# Antibody Fv variants against an Anaerococcus ribonuclease P protein

Target, the ribonuclease P protein component from Anaerococcus: MEKRISLRKDLDFQRVYKKNKAFYNRDFTVLIKNNGLNHPRFGITISKKIGKANQRNSLKRKLREILRLNYASINGVDIVIIPKKHTTDFTYDKLKKSLGHVLSKAFKKNIVYYDK

Starting Fv: VH: EVQLVQSGAEVKKPGSSVKVSCKASGGIFSDDVISWVRQAPGQGLEWMGAIVVRYGLTNYAQKFQGRVTITADESTSTAYMELSSLRSEDTAVYYCARGDWPPAEFGYWGQGTLVTVSS VL: NFMLTQPHSVSESPGKTVTISCTRSSGSIGEADVQWYQQRPGSAPTTVIYENSKRHSGVPDRFSGSIDSSSNSASLTISGLKTEDEADYYCQSFDYDVDVVVFGGGTKLTVL

Co-folded model of the target and the binder:
């Protein structure tokens, strides 16, 4: 995932945790905060409790790819994705469908939208 | 062994506030979701709200929005529920419950705290 | 936005089987997991069933849970009824449209 659209600094994650709009489904918590930029930034928070390091890294890679391919052109928001434990067993397509579902709630409220 | 121990019974006057504590033992408190559920005498269970401890994320039932505040103190492994502007219909047993969010399943329950609101 | 409707009371004799229903008013019962709680008089609730059909630790295998999409309902079934099973039983689910916990109204089980 490109450096420009990634949340990387602990302080930036802390700012989102402190003040955000939250959306939930069975599989994800999604925290969204306006960032004042002309592009999104995505962070993924995976608890060590969810699984072994290789499982967590595999899940993170799949989520990053989904975000890069489908959501890189949305408005200027910081988005933190927090997956549930059972998502470590999900296929790429199942992750894409479920993440899309929870993000659709933010689209419906015009918190997230595509440019143009 | 997971346990939730709540503070003792309270008698309050209308218009005052109550703050009930819920001390958790067993497991990792920062990974917990703590819900608060009340039960008026002879009535069913009513969900009030929850806190995702790690992130301090709260969600409140609309009925209690503006009157309830749920907090957590990781250093003492204790969650709190404060209900303000008490009315006689707030007389109930208040339970904390430990579970996951979402779908907010409750694996373990505290013993309950009776709050009586009388004039 | 949905409600969960349970019968107010059910009764059955020791050794028999009882089923307590939990009907969802709108949307699909399968959209969220259903939990079941037991509450004996004067006691806190305890968890019996989670994730539709999984028994919580220490719950006897005569307790079972299921969901049925055609009737849009969940069921708690207790076989081999014992007098100690006399309690109030609550179903619970989650409304993902408004992010709130929903409880059924509760069912009083009497073992005669």
């Amino acid at each position: 995932m490109e450096k420009r659209i990634s949340l990387r600094k602990d302080l930036d994650f802390q700012r989102v945790y402190k003040k955000n709009k939250a959306f939930y489904n069975r599989d994800f918590t999604v925290l969204i905060k306006n960032n004042g930029l002309n592009h999104p930034r995505f962070g993924i928070t995976i608890s060590k409790k969810i699984g072994k390091a290789n499982q967590r890294n595999s899940l993170k890679r799949k989520l990053r790819e989904i975000l890069r391919l489908n959501y890189a052109s949305i408005n200027g928001v910081d988005i933190v994705i927090i997956p549930k434990k059972h998502t470590t067993d999900f296929t790429y397509d199942k992750l894409k469908k479920s993440l899309g579902h929870v993000l659709s709630k933010a689209f419906k409220k015009n918190i997230v939208y595509y440019d143009k | 062994e997971v346990q939730l121990v709540q503070s003792g019974a309270e008698v309050k006057k209308p218009g005052s506030s109550v703050k009930v504590s819920c001390k958790a033992s067993g497991g990792i408190f920062s990974d917990d979701v703590i819900s608060w559920v009340r039960q008026a005498p002879g009535q069913g269970l009513e969900w009030m709200g929850a806190i995702v401890v790690r992130y301090g994320l709260t969600n409140y039932a609309q009925k209690f929005q503006g009157r309830v505040t749920i907090t957590a103190d990781e250093s003492t492994s204790t969650a709190y529920m404060e209900l303000s502007s008490l009315r006689s219909e707030d007389t109930a047993v208040y339970y904390c419950a430990r579970g996951d969010w979402p779908p907010a399943e409750f694996g373990y329950w505290g013993q309950g705290t009776l709050v009586t609101v009388s004039s | 936005n949905f409600m969960l409707t349970q019968p107010h009371s059910v009764s059955e004799s020791p050794g028999k089987t009882v089923t307590i229903s939990c009907t969802r008013s709108s949307g699909s019962i399968g959209e969220a997991d259903v939990q079941w709680y037991q509450q004996r008089p004067g006691s806190a609730p305890t968890t019996v069933i989670y994730e539709n059909s999984k028994r919580h630790s220490g719950v006897p295998d005569r307790f079972s849970g299921s969901i049925d999409s055609s009737s849009n309902s969940a069921s708690l079934t207790i076989s081999g009824l014992k007098t100690e099973d006399e309690a109030d039983y609550y179903c619970q689910s989650f409304d993902y449209d408004v992010d709130v916990v929903v409880f059924g109204g509760g069912t009083k089980l009497t073992v005669l």

The site spans strand residues such as Tyr24, Leu31, Thr45 and Ile82, loop residues Arg26, Lys49 and Lys84, and helical Lys105. Binder residues are marked VH or VL, unmarked residues are the target's, and numbering is sequential along each chain.

All structures and binding effects here come from computation rather than measurement. Each trial is compared with the reference, the best design so far.

## Trial 1: VH Asp31Lys + VH Tyr55Phe

VH Asp31 in CDR-H1 forms a salt bridge with Lys49, and VH Tyr55 in CDR-H2 lies against Tyr17, Thr45 and Ile82. The variant ranks lower. Its pose is uncertain, but repulsion from Lys49 or loss of the tyrosine hydroxyl could be responsible.

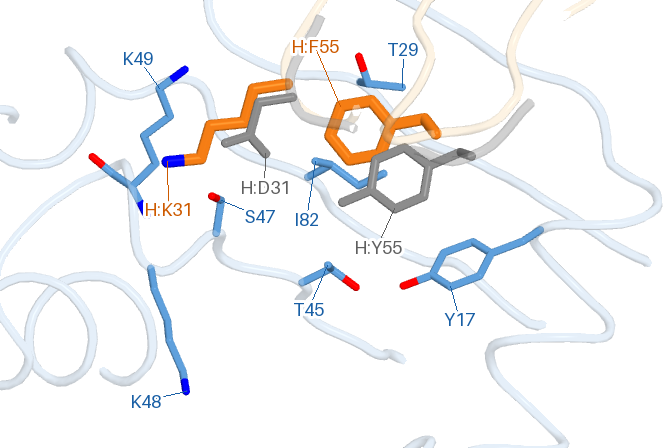
VH Asp31Lys + VH Tyr55Phe overlaid on the reference pose, with old side chains gray, new ones orange, and target residues including Thr45, Lys49 and Ile82 blue. Only one of the repeated predictions is pictured each time, with dashes for its possible hydrogen bonds; the description keeps to bonds found in a majority of the models.

## Trial 2: VH Leu57Gln + VH Pro102Asn

VH Leu57 in CDR-H2 touches Leu31, while VH Pro102 in CDR-H3 meets Tyr24 and makes a backbone hydrogen bond to Lys84. The predicted effect is negative. No reliable pose emerges, though polar amides may suit these hydrophobic contacts poorly.

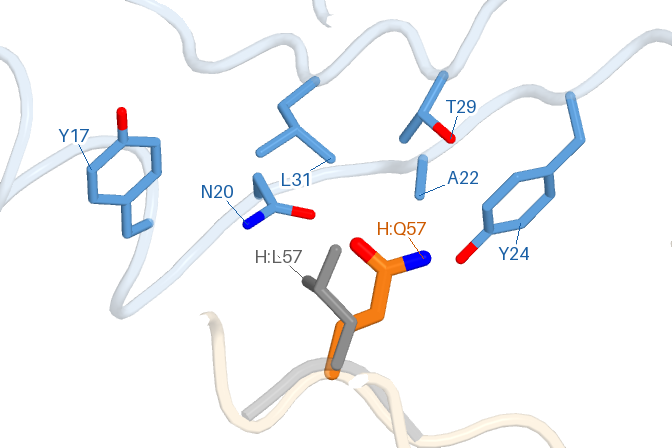
VH Leu57Gln overlaid on the reference pose near Ala22 and Leu31.

## Trial 3: VH Asp100Glu + VH Pro102Ser

In CDR-H3, VH Asp100 pairs with Lys84 and VH Pro102 rests on Tyr24. This variant ranks higher and becomes the reference.

The pose shifts, with VH Glu100 against Lys49 and VH Ser102 on Tyr24. VH Tyr55 gains Leu31, VH Leu57 gains Asn20, and VH Asn59 hydrogen-bonds to the Ala22 backbone. These gains may outweigh losing the VH Asp31 salt bridge to Lys49 and the VH Trp101 backbone hydrogen bond to Lys84.

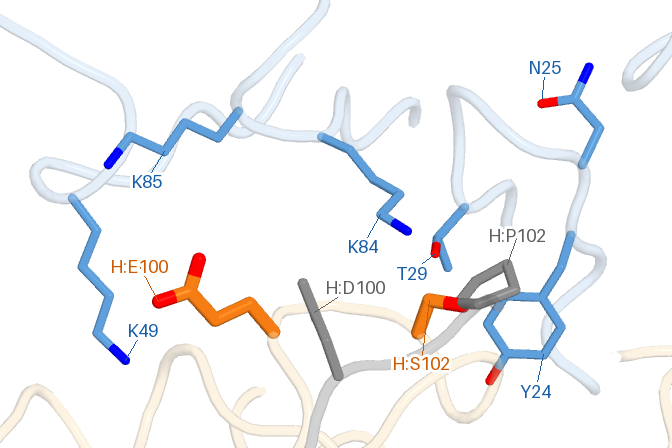
VH Asp100Glu + VH Pro102Ser with Tyr24, Lys49 and Lys84.

## Trial 4: VH Asn59Val + VL Gly30Tyr

VH Asn59 bonds to the Ala22 backbone, and VL Gly30 in CDR-L1 makes a backbone hydrogen bond to Arg26. The pair ranks far lower and cannot be placed reliably. Valine has no hydrogen-bonding side chain, and tyrosine may crowd the light-chain loop.

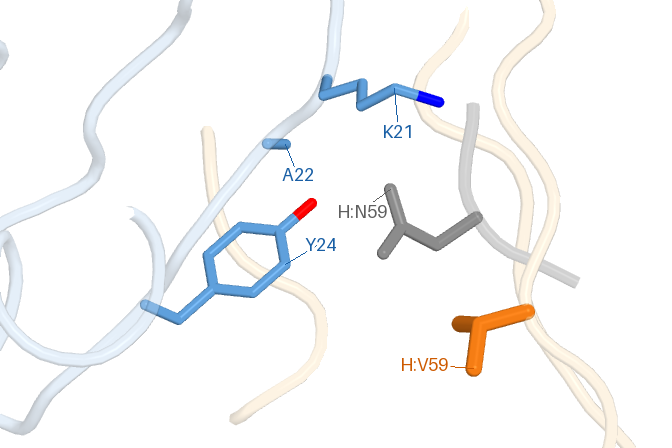
VH Asn59Val beside Lys21, Ala22 and Tyr24.

## Trial 5: VH Pro103Leu + VL Gly30Asp

VH Pro103 in CDR-H3 sits against Tyr24, while VL Gly30 bonds to Arg26. The predicted effect is strongly negative, with the new contacts unresolved. Proline and glycine have unusual backbone preferences, so either replacement might reshape a contact loop.

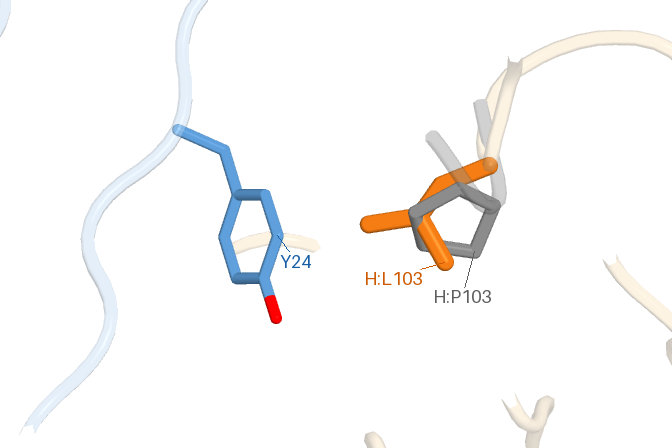
VH Pro103Leu next to Tyr24.

## Trial 6: VH Leu57His + VH Ser102Asp

VH Leu57 contacts Tyr17, Asn20 and Leu31, and VH Ser102 contacts Tyr24. Together the mutations rank much lower, with no dependable pose. Histidine may fit poorly beside Leu31, and burying a carboxylate against Tyr24 could be costly.

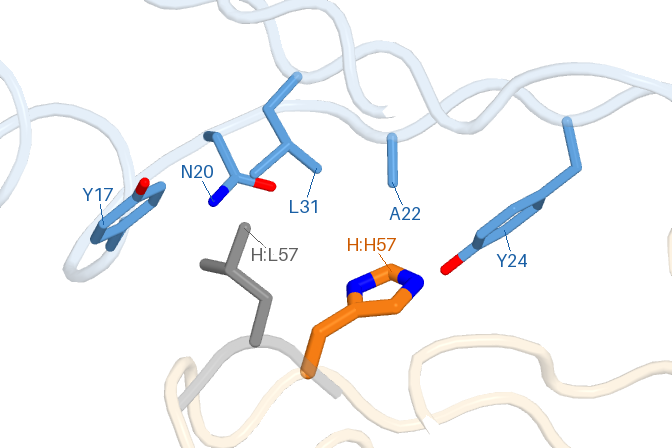
VH Leu57His among Tyr17, Asn20 and Leu31.

## Trial 7: VH Leu57Val + VH Thr58Ala

VH Leu57 lies against Tyr17, Asn20 and Leu31, whereas VH Thr58 only grazes Lys21. The predicted effect is strongly positive, and both mutations carry forward.

VH Val57 nestles against Lys21, Ala22 and Leu31, VH Ala58 makes no lasting contact, and VH Ser102 gains a hydrogen bond to Lys84. The shorter, branched valine plausibly fits closer to the strand, although the alanine may also contribute.

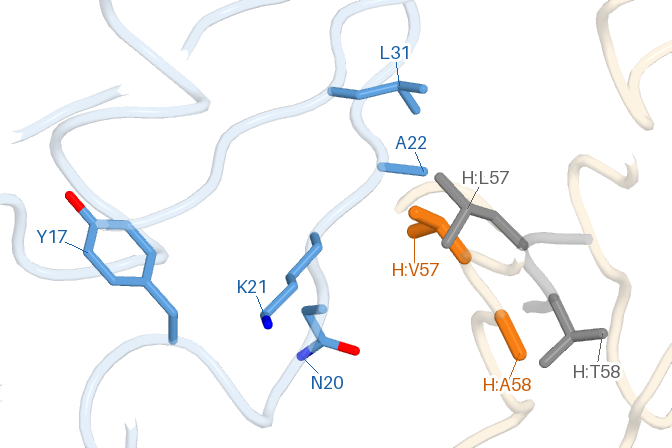
VH Leu57Val + VH Thr58Ala with Lys21, Ala22 and Leu31.

## Trial 8: VH Pro103Val + VL Phe94Tyr

VH Pro103 and VL Phe94, in CDR-L3, both press on Tyr24. The variant ranks far below the reference. Its pose is unresolved, but the packing around Tyr24 may not tolerate a looser loop or an added hydroxyl.

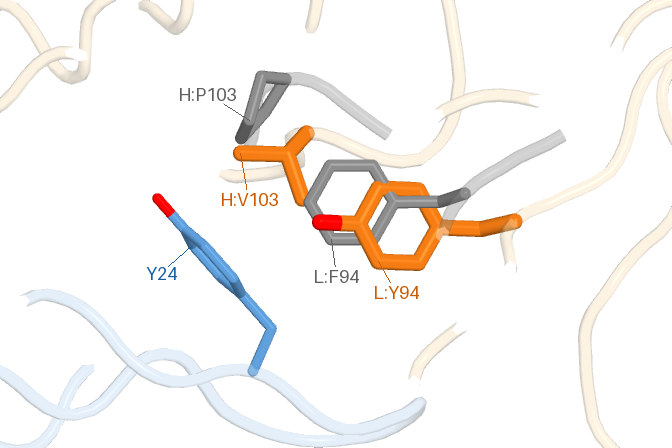
VH Pro103Val + VL Phe94Tyr around Tyr24.

## Trial 9: VH Val52Ile + VH Ser102Pro

VH Val52 in CDR-H2 brushes Ala22, Tyr24 and Leu31. VH Ser102 touches Tyr24 and hydrogen-bonds to Lys84. Replacing them has a large negative predicted effect.

In a shifted pose, VH Ile52, VH Trp101 and VH Pro102 all meet Tyr24, and the proline makes a backbone hydrogen bond to Lys84. However, VH Tyr55 loses its Thr45 hydrogen bond and Val80 contact, and VH Val57 loses Lys21. Extra packing on Tyr24 seems to come at the expense of these CDR-H2 contacts.

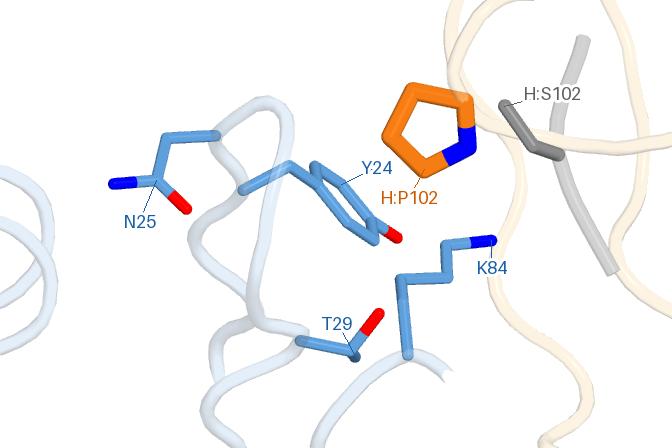
VH Ser102Pro near Tyr24 and Lys84, with the reference binder overlaid on the new pose.

## Trial 10: VH Pro103Met + VL Tyr96Phe

VH Pro103 touches Tyr24. VL Tyr96 in CDR-L3 runs along Tyr24, Asn25 and Arg26 and makes a backbone hydrogen bond to Lys105. The result ranks far lower, without a trustworthy pose. Losing proline's rigidity or the tyrosine hydroxyl might explain it.

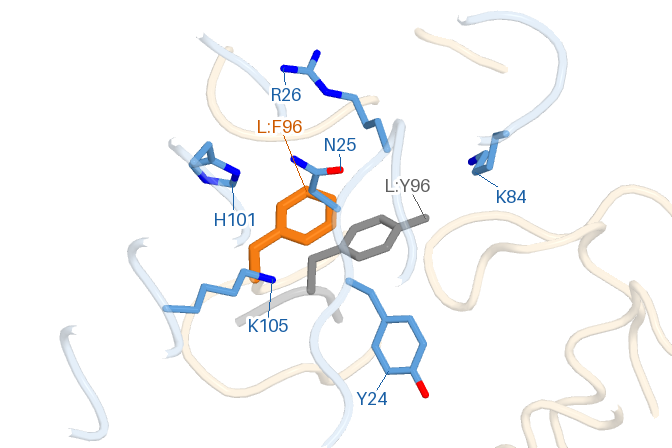
VL Tyr96Phe with Tyr24, Asn25, Arg26 and Lys105.

## Trial 11: VH Pro103Ile + VL Asp99Met

Both original residues contact Tyr24, and VL Asp99 in CDR-L3 also forms a salt bridge with Lys105. The predicted effect is sharply negative. The new contacts are uncertain, but methionine cannot pair with lysine's charge, and isoleucine may distort CDR-H3.

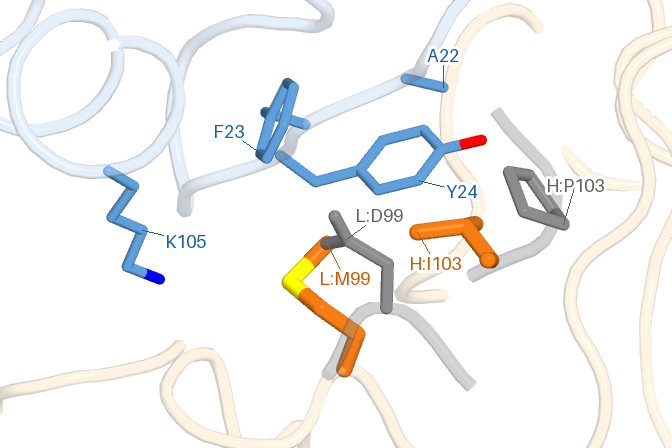
VH Pro103Ile + VL Asp99Met near Tyr24 and Lys105.

## Trial 12: VH Asp31Glu + VH Phe106Leu

VH Asp31 now just reaches Ser47, and VH Phe106 in CDR-H3 has no consistent target contact. The variant ranks higher and takes over as the reference.

VH Glu31 leans on Ser47 and hydrogen-bonds to it and to the Lys48 backbone, while VH Ser102 loses its bond to Lys84. Glutamate's longer reach probably helps. VH Leu106 still makes no steady contact, so any role it has is unexplained.

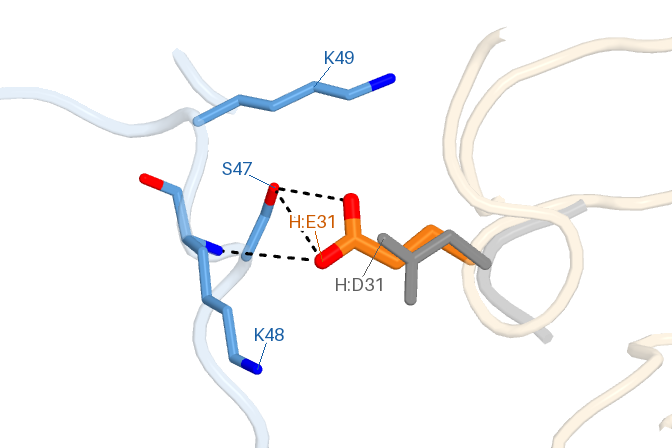
VH Asp31Glu beside Ser47, Lys48 and Lys49.

## Trial 13: VH Val33Trp + VH Ser102Tyr

VH Val33 in CDR-H1 skims Tyr24, and VH Ser102 rests against it. This combination ranks much lower and yields no clear pose. Two large aromatic rings probably overfill the space around Tyr24.

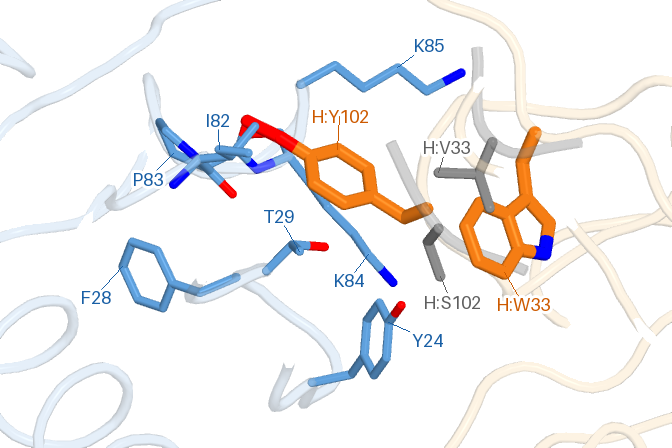
VH Val33Trp + VH Ser102Tyr with Tyr24, Thr29 and Lys84.

## Trial 14: VH Ile28Val + VH Asn59Pro

VH Ile28 in CDR-H1 lies against Lys49, and VH Asn59 bonds to the Ala22 backbone. The predicted effect is strongly negative, leaving the pose in doubt. Proline cannot donate a hydrogen bond and may strain the backbone, while valine may fall short of Lys49.

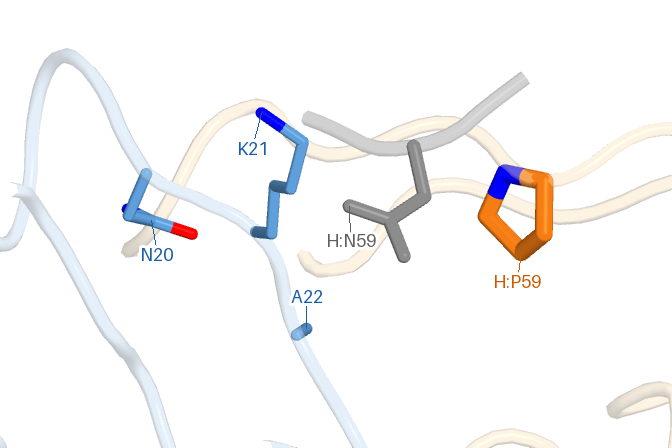
VH Asn59Pro beside Asn20, Lys21 and Ala22.

## Trial 15: VH Val57Gln + VL Ala32Gln

VH Val57 contacts Asn20, Lys21, Ala22 and Leu31, and VL Ala32 in CDR-L1 lightly touches Arg26. The variant ranks far lower. Its placement is unreliable, but long, polar glutamines may fit poorly where compact side chains sit.

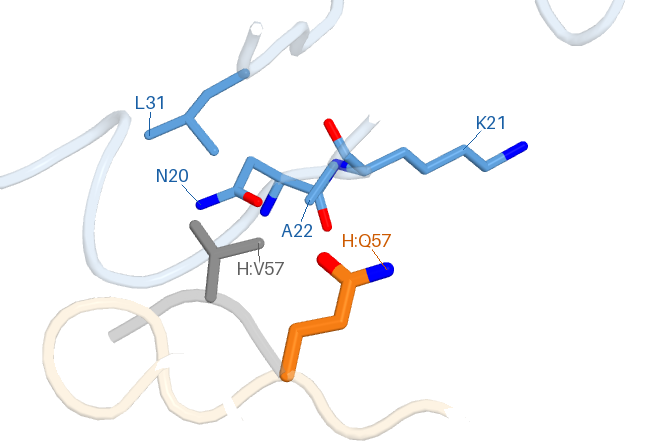
VH Val57Gln with Asn20, Lys21, Ala22 and Leu31.

## Trial 16: VL Phe94Glu + VL Asp99Ile

Both original residues lie against Tyr24, and VL Asp99 also hydrogen-bonds to its backbone and pairs with Lys105. The predicted effect is large and negative, with no settled pose. Trading an aromatic contact for a charge, and a salt bridge for a hydrocarbon, probably mismatches this surface.

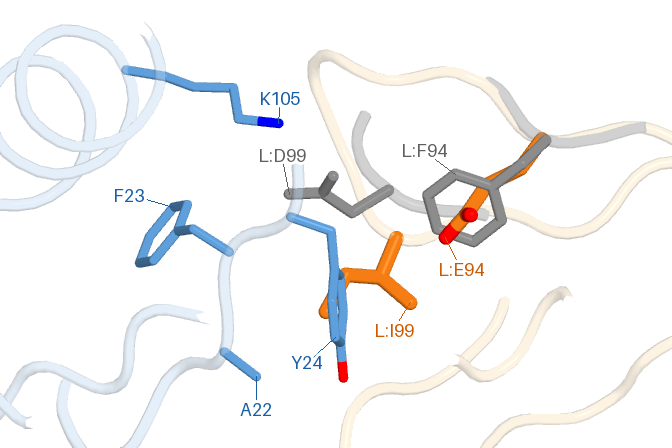
VL Phe94Glu + VL Asp99Ile overlaid on the reference pose near Tyr24 and Lys105.

## The highest-ranked design

The trial 12 variant is best overall and ranks far higher than the start. Its mutations are all in VH: Asp31Glu + Leu57Val + Thr58Ala + Asp100Glu + Pro102Ser + Phe106Leu.

Final Fv: VH: EVQLVQSGAEVKKPGSSVKVSCKASGGIFSEDVISWVRQAPGQGLEWMGAIVVRYGVANYAQKFQGRVTITADESTSTAYMELSSLRSEDTAVYYCARGEWSPAELGYWGQGTLVTVSS VL: NFMLTQPHSVSESPGKTVTISCTRSSGSIGEADVQWYQQRPGSAPTTVIYENSKRHSGVPDRFSGSIDSSSNSASLTISGLKTEDEADYYCQSFDYDVDVVVFGGGTKLTVL

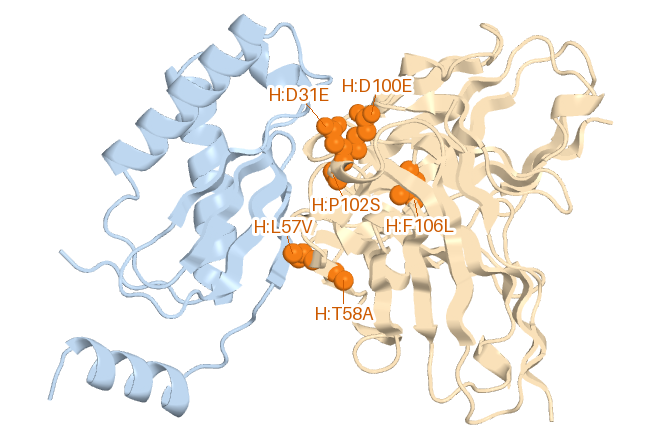
The final complex, with the target pale blue, the binder pale orange and side chains that differ from the start as orange spheres.

## What this target wants from a binder

The final interface is confidently predicted, but mutations come in pairs, so individual preferences are inferences.

The predictions favor enclosing Tyr24 with small VH Ser102, rigid VH Pro103, and aromatic VL Phe94 and VL Tyr96. On the neighbouring strands, VH Tyr55 and VH Trp101 cover Ile82 and engage Thr45, compact VH Val57 meets Leu31, and the VH Asn59 amide bonds to the Ala22 backbone.

Acidic side chains suit the basic surroundings. VH Glu100 pairs with Lys49 and Lys85, VL Asp33 with Arg26, and VL Asp99 with Lys105, while VH Glu31 reaches Ser47 and the Lys48 backbone.

The predictions disfavor variants that put lysine at VH 31, polar residues at VH 57, bulky rings at VH 33 and VH 102, or hydrophobic residues at VL 99, along with those that replace VH Asn59, VH Pro103, VL Gly30 or VL Phe94.